Target, a response regulator from Acetobacteraceae: MDNRVLAGRVVLVADDEPMILEILAEHCASLDMTVFEAGDGVQALRLVEARPEIEIVVTDVRMPGLDGPSLVERASSIRPDLKVIFVTGYTTYRSSVWPILRKPFDLDQLETALCRALTEAGSTQE

Starting nanobody, numbered sequentially along its chain: DVQLVESGGGLVQPGGSLRLSCAASESIFLSNIMAWYRQGPGEQRELVAVILDRGRLVYADSVKGRFTISRDNAKNMVYLLMSNLRPEDTAVYYCNRIFWEPWGQGTQVTVSS

This is the structural model for those sequences.
């Protein structure tokens, strides 16, 4: 996928580890994306509610309070068109709906996942 | 094919200083994000310091103000200057591209009174 597809697209990154959040956000910004950051699931959900321009959420699975899966469940009910990518070191988490990038992963893998999620039309009706 | 060689570790007294070096292959340096990690006894590997792709430096709170990450692109080197070392800094230190799987052998830093 051509990463020019990502320019101007809007992503929310959610992770409770400040260094990881900053790294993921900076990488997305280097792809010319518009980036929102949340340090927990509650903050992330509030951003999804407030910012209809957010197209995709990149979220950790384990976060205190509202965890990634709970965030995604609530966000998807508000925004059925919202795309999701999970990023996790938690080896037993499974999703039949959303892509999972398991740590350790290459940042090029995140770029590929973003491109696939935002350019593939096969899931547009749901 | 990926080569990471960490060096410069050793035994130091609390309050001492060390400079760690990392010789990395050019394919790793093509990544704009390089990092130092450490793994203490019985602990998971954790991020310590990062050079982001726009040159911004990010540090774990536990080392902020004491550690400095830098790189020399002409030499394919990444450095970690550690000062005012504490016993809790004892760990094997690794350099790597962020989230990258191949690891070097690391370099042991031991801070003991």
């Amino acid at each position: 996928m051509d990463n020019r597809v990502l320019a101007g697209r809007v992503v929310l990154v959610a992770d409770d580890e400040p260094m990881i959040l900053e790294i993921l956000a900076e990488h997305c910004a280097s792809l010319d994306m518009t980036v929102f950051e949340a340090g927990d699931g509650v903050q992330a959900l509030r951003l999804v509610e407030a910012r209809p321009e957010i197209e995709i959420v990149v979220t950790d699975v384990r976060m205190p309070g509202l965890d990634g899966p709970s965030l995604v469940e609530r966000a998807s009910s508000i925004r059925p068109d919202l795309k999701v990518i999970f990023v996790t070191g938690y080896t037993t988490y499974r999703s039949s709906v959303w892509p999972i990038l398991r740590k350790p992963f290459d940042l090029d893998q995140l770029e590929t996942a973003l491109c696939r999620a935002l350019t593939e039309a096969g899931s547009t009706q749901e | 094919d990926v080569q990471l060689v960490e060096s410069g570790g050793g035994l130091v007294q609390p309050g001492g200083s060390l400079r760690l070096s990392c010789a990395a292959s050019e394919s790793i340096f093509l990544s704009n994000i390089m990092a130092w990690y450490r793994q203490g006894p019985g602990e998971q590997r954790e991020l310590v310091a990062v050079i982001l792709d726009r040159g911004r430096l990010v540090y774990a709170d536990s080392v902020k103000g004491r550690f400095t990450i830098s790189r020399d692109n002409a030499k394919n080197m990444v450095y970690l200057l550690m000062s005012n070392l504490r016993p809790e800094d004892t760990a094997v230190y690794y350099c790597n591209r962020i989230f990258w799987e191949p690891w070097g052998q690391g370099t042991q830093v031991t801070v003991s009174s």

Every structure and outcome described here was a model's prediction, not an experimental result.

The first candidate carried the binder replacements Val50Leu, Arg54Ala and Phe99Ile, and the predicted verdict was strongly destabilizing for binding. In the starting design, Phe99 of CDR3 lay among the target's Ile20, Leu24, Lys103, Phe105 and Leu107, with a backbone hydrogen bond to Phe105. In CDR2, Val50 met target Met19 and Ile23, while Arg54 grazed target Ser30. The candidate could not be placed reliably. Losing the aromatic ring was a plausible cause, though it was not tested separately here.

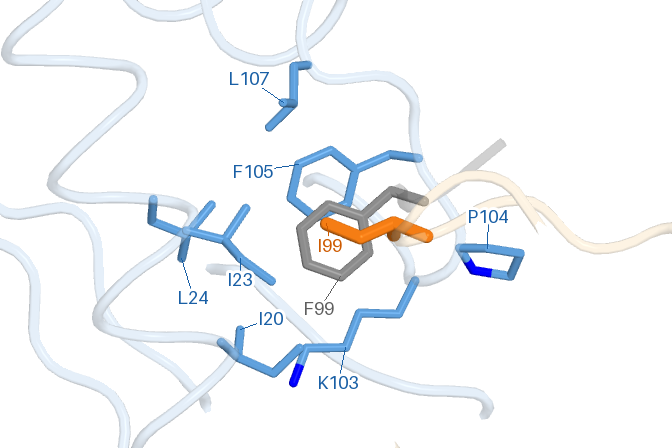
Phe99Ile, with the old side chain in gray, the new one in orange and target residues, including Ile20, Leu24, Phe105 and Leu107, in blue. Only one of the repeated predictions is pictured each time, with dashes for its possible hydrogen bonds; a bond that most other predictions lack is treated as absent in the text.

Binding to the target, given Arg56Lys alone in CDR2, was predicted to rise. Lysine kept the salt bridge that arginine had made with target Glu22 and also lay against target Glu26. The slimmer positive side chain apparently fitted these neighboring helix glutamates better. This became the best design so far.

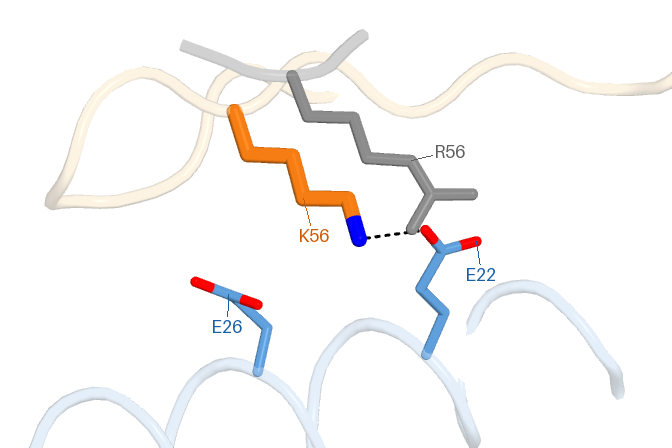
Arg56Lys beside the target's Glu22 and Glu26.

Predicted binding after Val50Asn deteriorated sharply. The binder's valine had rested on target Ile23, and with asparagine no dependable pose emerged. Since the two side chains are similar in size, the likely problem was a polar amide facing a hydrocarbon surface that offered it no hydrogen bonds.

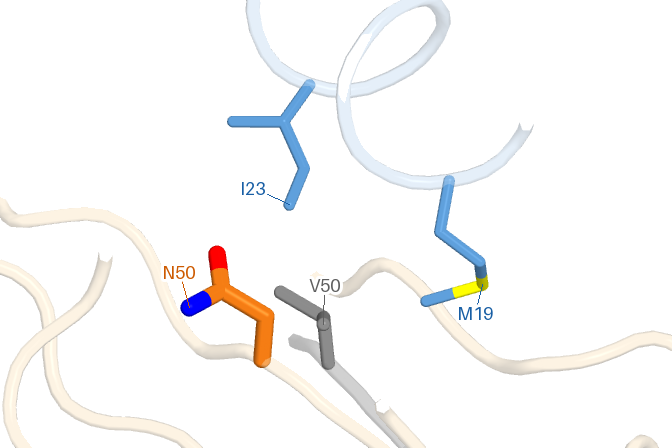
Val50Asn beside the target's Met19 and Ile23.

The next candidate paired Arg97Lys with Ile98Tyr in CDR3, and was computed to be destabilizing for binding. Neither residue at binder position 97 held a consistent contact. Tyrosine reached target Ile20 and Leu107 as well as Ile23, which isoleucine already touched. The wider contact did not explain the loss, but it showed that touching more of the target was no guarantee of a better prediction.

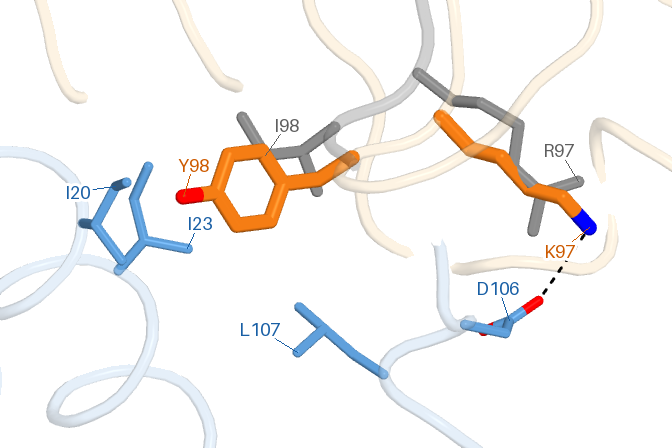
Ile98Tyr and Arg97Lys with the target's Ile20, Ile23, Asp106 and Leu107.

Modelled binding, given Tyr59Lys in CDR2 and Phe99Tyr in CDR3, dropped steeply. The binder's Tyr59 had only brushed target Met19, whereas its Phe99 had occupied the largely nonpolar site around target Ile20, Leu24 and Phe105. No trustworthy pose remained. Burying an added hydroxyl there may have been costly, although a share for Tyr59Lys could not be excluded.

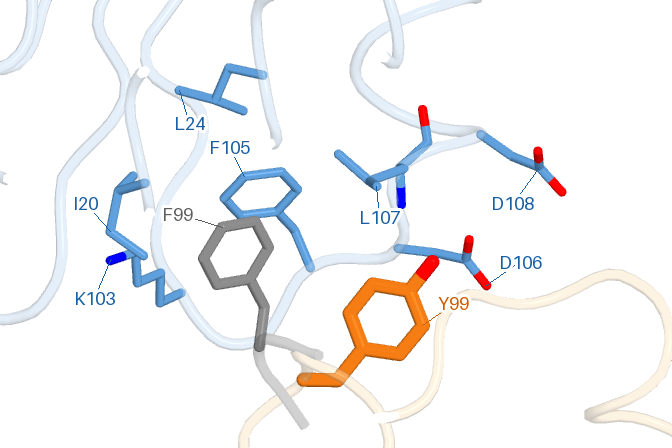
Phe99Tyr, laid onto the earlier design's pose, among target residues including Ile20, Leu24, Phe105 and Leu107.

After Arg97Ser and Ile98His, predicted binding of the target deteriorated greatly. The binder's Arg97 had no persistent partner in the best design so far, while its Ile98 leaned on target Ile23. The candidate had no settled placement. A polar ring probably suited that nonpolar neighbor poorly, but serine could also have altered how CDR3 was held.

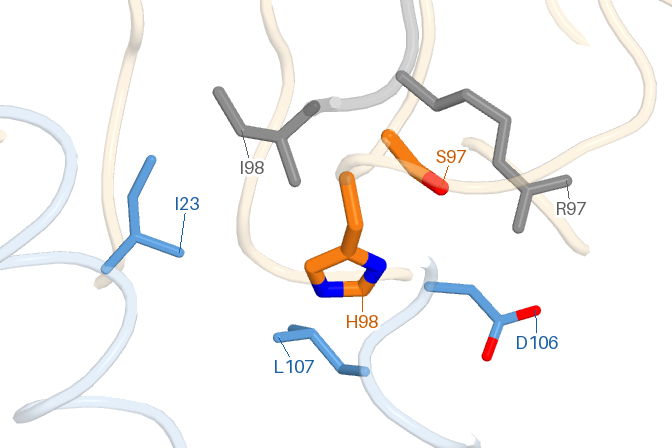
Ile98His and Arg97Ser with the target's Ile23, Asp106 and Leu107.

For Ile33Leu in CDR1 together with Val50Ala, the predicted verdict was destabilizing. Leucine preserved the contact with target Leu107. Alanine scarcely reached target Met19 and Ile23, where valine had sat against Ile23. The binder's Val58 picked up a contact with that same isoleucine, which seemingly did not make up for the thinner packing.

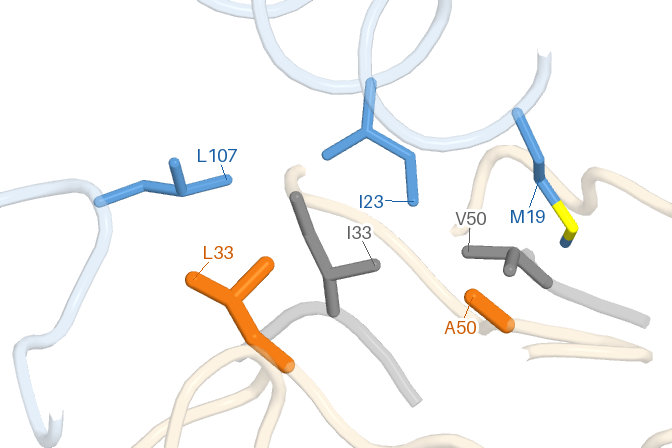
Val50Ala and Ile33Leu with the target's Met19, Ile23 and Leu107.

Given Val58Trp alone in CDR2, binding was predicted to drop a long way. Valine had fitted against target Met19 and Glu22, and the tryptophan candidate could not be positioned with confidence. The simplest reading was that the large indole ring had no room against this helix.

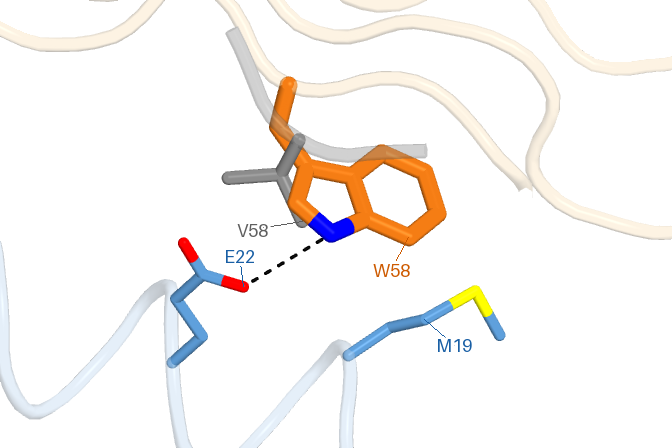
Val58Trp beside the target's Met19 and Glu22.

Computed binding after Leu52Met in CDR2, with Ile98Val and Trp100Leu in CDR3, improved. Methionine kept the contacts with target Ile23 and Glu26 and extended to His27. Valine at 98 met target Leu107 in place of Ile23. Leucine at 100 settled against target Phe105 and Asp106, where tryptophan had made no lasting contact. The binder's Val50 also gained target Met19, and its Phe99 gained target Ile23. Both loops seemed to fit more closely, though no single replacement could be credited. All three were carried forward with Lys56.

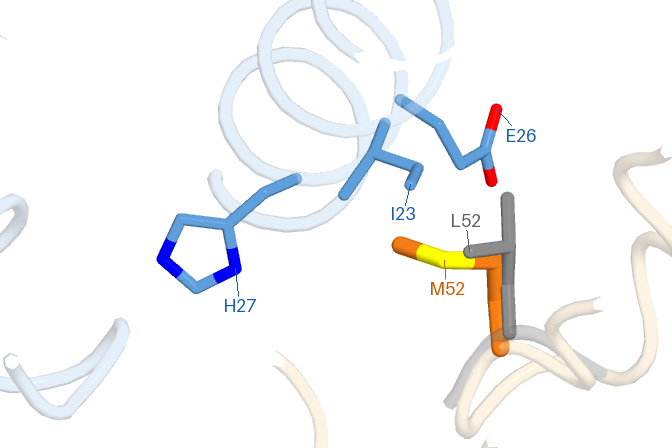
Leu52Met beside the target's Ile23, Glu26 and His27.

A candidate with Met52Leu, Asp53Arg and Leu100Gly was predicted to be heavily destabilizing for binding. Leucine at 52 retained target Glu26 but lost Ile23 and His27. Arginine at 53, replacing an unengaged aspartate, only skimmed target His27 and Ser30. Glycine gave up target Phe105 and Asp106, and the binder's Phe99 lost target Ile23. Much of the newly gained packing was undone, which probably accounted for the result.

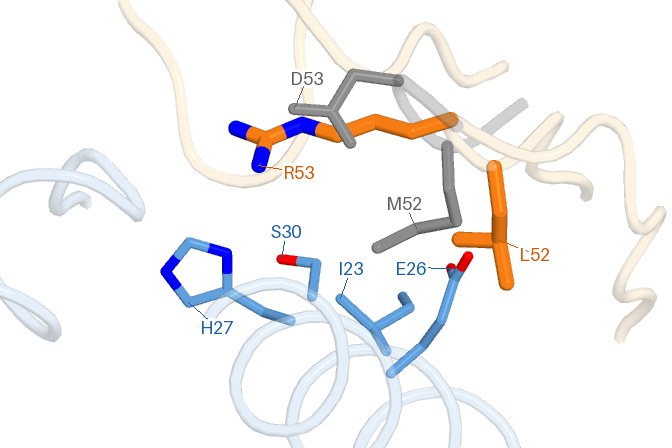
Met52Leu and Asp53Arg with the target's Ile23, Glu26, His27 and Ser30.

Expected binding, given Val50Ala and Val98Ala, fell sharply. In the best design so far, Val50 covered target Met19 and Ile23 and Val98 covered target Leu107. With both shortened, no reliable pose was found, suggesting that methyl groups were too small to maintain these hydrophobic contacts.

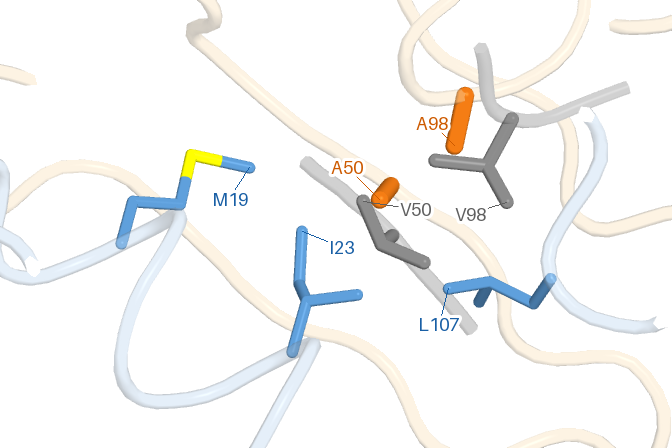
Val50Ala and Val98Ala with the target's Met19, Ile23 and Leu107.

Binding after Tyr59Lys, Leu100Phe and Glu101Gly was predicted to deteriorate severely. Binder position 59 stayed at the fringe of target Met19. Phenylalanine made only glancing contact with target Pro104 and Phe105, in place of leucine's packing against Phe105 and Asp106, and glycine loosened the contact with Pro104. The binder's Arg97 gained a salt bridge to target Asp106, while its Val50 lost target Met19. A poorer fit along the target loop may have outweighed the new charge pair.

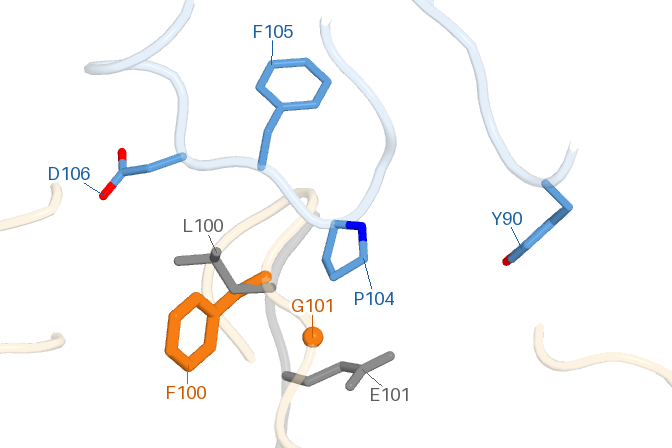
Leu100Phe and Glu101Gly with the target's Tyr90, Pro104, Phe105 and Asp106.

For Leu57Asp, Leu100Glu and Glu101Asp, the computed verdict was destabilizing. Position 57 of CDR2 had no regular partner before or after. Glutamate at 100 lay on target Pro104 rather than Phe105 and Asp106, perhaps repelled by the latter, and the shorter aspartate at 101 lost Pro104. The binder's Lys56 exchanged salt bridges with target Glu22 and Glu26 for a backbone hydrogen bond with Glu26. Its Ile33 gained target Leu107 and its Val50 lost target Met19, so the effects spread beyond the replaced residues.

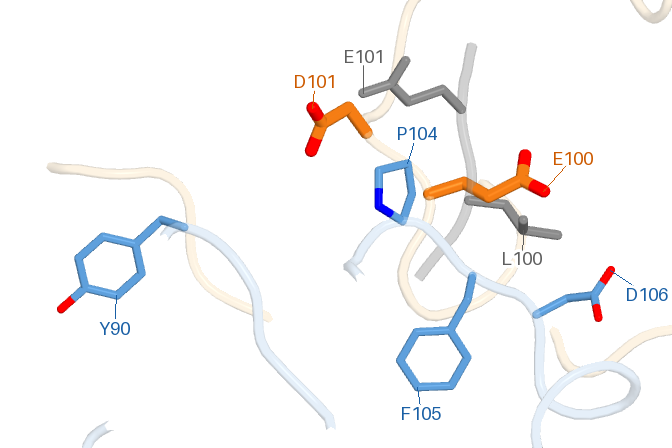
Leu100Glu and Glu101Asp with the target's Tyr90, Pro104, Phe105 and Asp106.

Predicted binding, given Ile33Asn and Val58Ile, rose substantially. Asparagine sat against target Leu107, which Ile33 had by then hardly reached. Isoleucine at 58 kept the same target neighbors, Met19, Glu22 and Ile23, and its extra carbon may have filled the space better. Elsewhere, the binder's Arg97 formed a salt bridge with target Asp106, Val98 gained target Ile23 and Phe99 gained target Leu24. Binder Val50 lost target Met19, and Lys56 lost its bridge to target Glu26. The pattern suggested a better seated CDR3, without showing which replacement was responsible. Both were kept in the best design so far.

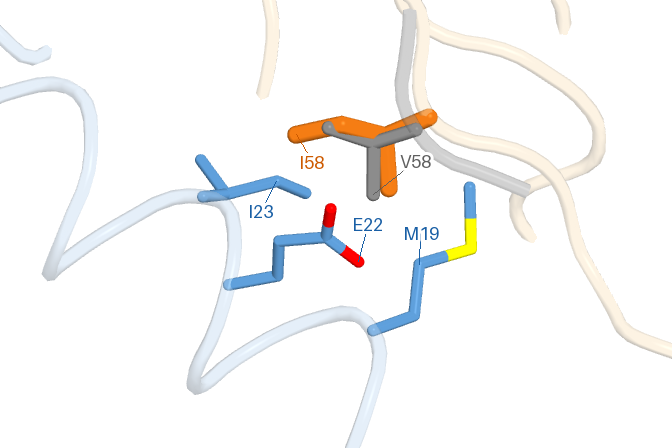
Val58Ile beside the target's Met19, Glu22 and Ile23.

After Asn33Ala, Arg54Asn and Phe99Gln, modelled binding deteriorated greatly. Glutamine kept the backbone hydrogen bond and contact with target Phe105 but lost the ring's other partners. Alanine fell nearly out of reach of target Leu107. Arg54 had formed a salt bridge with target Glu26 and rested on Ser30, whereas asparagine offered only a hydrogen bond to Glu26. The binder's Lys56 regained its bridge to that glutamate, but Val98 lost target Leu107 and Leu100 traded target Asp106 for Pro104. Lost hydrophobic packing was probably a major cost.

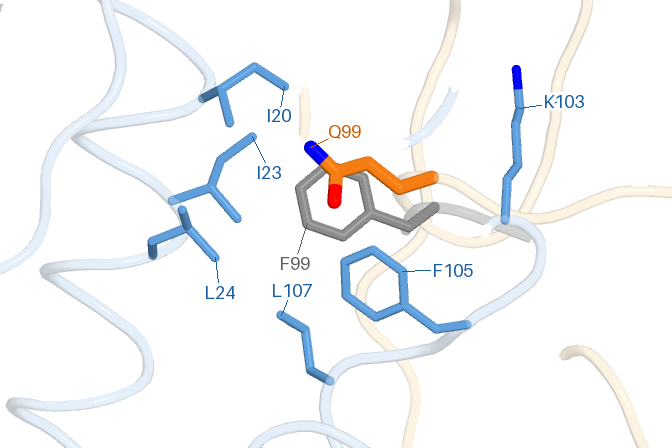
Phe99Gln among the target's Ile20, Ile23, Leu24, Lys103, Phe105 and Leu107.

The single replacement Phe99Val was predicted to be strongly destabilizing for binding. Valine touched only target Asp106, leaving the nonpolar site and the backbone hydrogen bond to target Phe105 behind. Its binder neighbors also let go: Arg97 of target Asp106, Val98 of target Ile23 and Leu100 of target Phe105. This candidate isolated position 99 and implied that the ring anchored the surrounding loop.

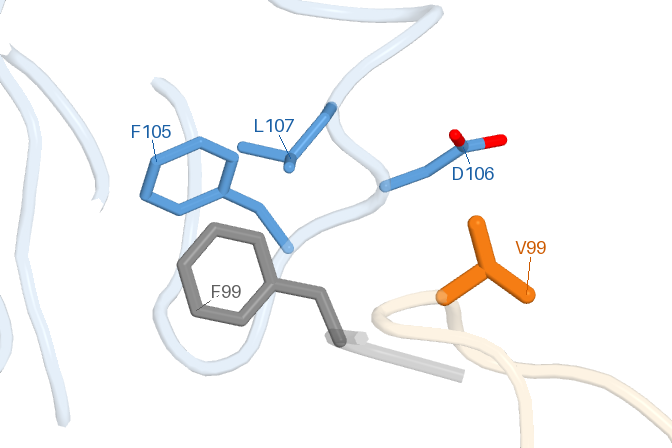
Phe99Val, with the old binder laid onto the new pose, beside the target's Phe105, Asp106 and Leu107.

Given Arg54Lys, Lys56Asn and Tyr59Asn in CDR2, computed binding dropped steeply. Lysine at 54 stayed against target Ser30 and hydrogen bonded to its backbone, but lacked arginine's salt bridge to target Glu26. Asparagine at 56 replaced the bridge to target Glu22 with a hydrogen bond to Glu26. Position 59 remained marginal to target Met19. The binder's Met52 lost target Glu26, while its Leu100 gained target Pro104. Neutral hydrogen bonds appeared to be poor substitutes for the charge pairs.

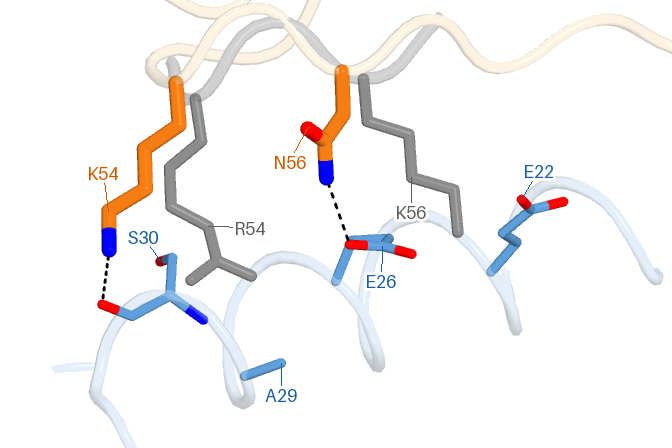
Arg54Lys and Lys56Asn with the target's Glu22, Glu26, Ala29 and Ser30.

The best design overall carried Ile33Asn, Leu52Met, Arg56Lys, Val58Ile, Ile98Val and Trp100Leu. It had a confidently modelled interface and was predicted to bind far better than the starting nanobody.

Its sequence: DVQLVESGGGLVQPGGSLRLSCAASESIFLSNNMAWYRQGPGEQRELVAVIMDRGKLIYADSVKGRFTISRDNAKNMVYLLMSNLRPEDTAVYYCNRVFLEPWGQGTQVTVSS

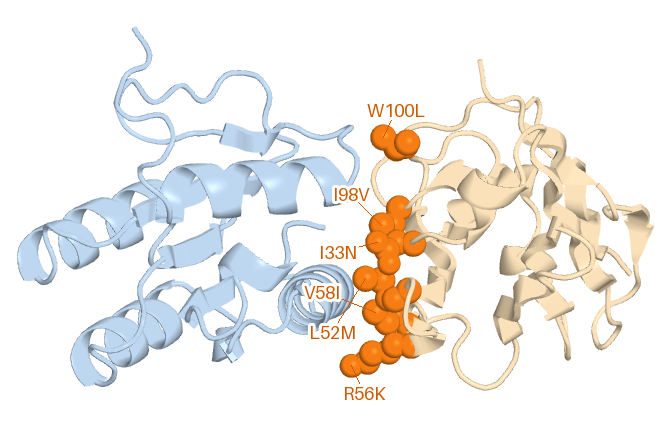
The whole final complex, with the target in pale blue, the binder in pale orange and the side chains that differ from the start as orange spheres.

Above all, the predictions favored phenylalanine at binder position 99, set between the target's helical Ile20, Ile23 and Leu24 and its Lys103, Phe105 and Leu107, with a backbone hydrogen bond to Phe105. Valine there was very costly on its own, and candidates containing isoleucine, tyrosine or glutamine also fared much worse. Around that anchor they favored medium-sized nonpolar side chains: the binder's Val50, Met52 and Ile58 along the target helix from Met19 to His27, Val98 between target Ile23 and Leu107, and Leu100 against target Phe105 and Asp106.

At the edges, the favored design met target Glu22, Glu26 and Asp106 with the positive charges of Lys56, Arg54 and Arg97 respectively, and placed Asn33 on target Leu107 and Glu101 on target Pro104. The clearest things to avoid, apart from losing Phe99, were polar asparagine at binder position 50 and bulky tryptophan at 58. With less certainty, because the replacements came in combinations, the predictions also argued against alanine at 50 or 98, aromatic rings at 98 or 100, glycine or an acid at 100, and removing the positive charges that faced the target's glutamates.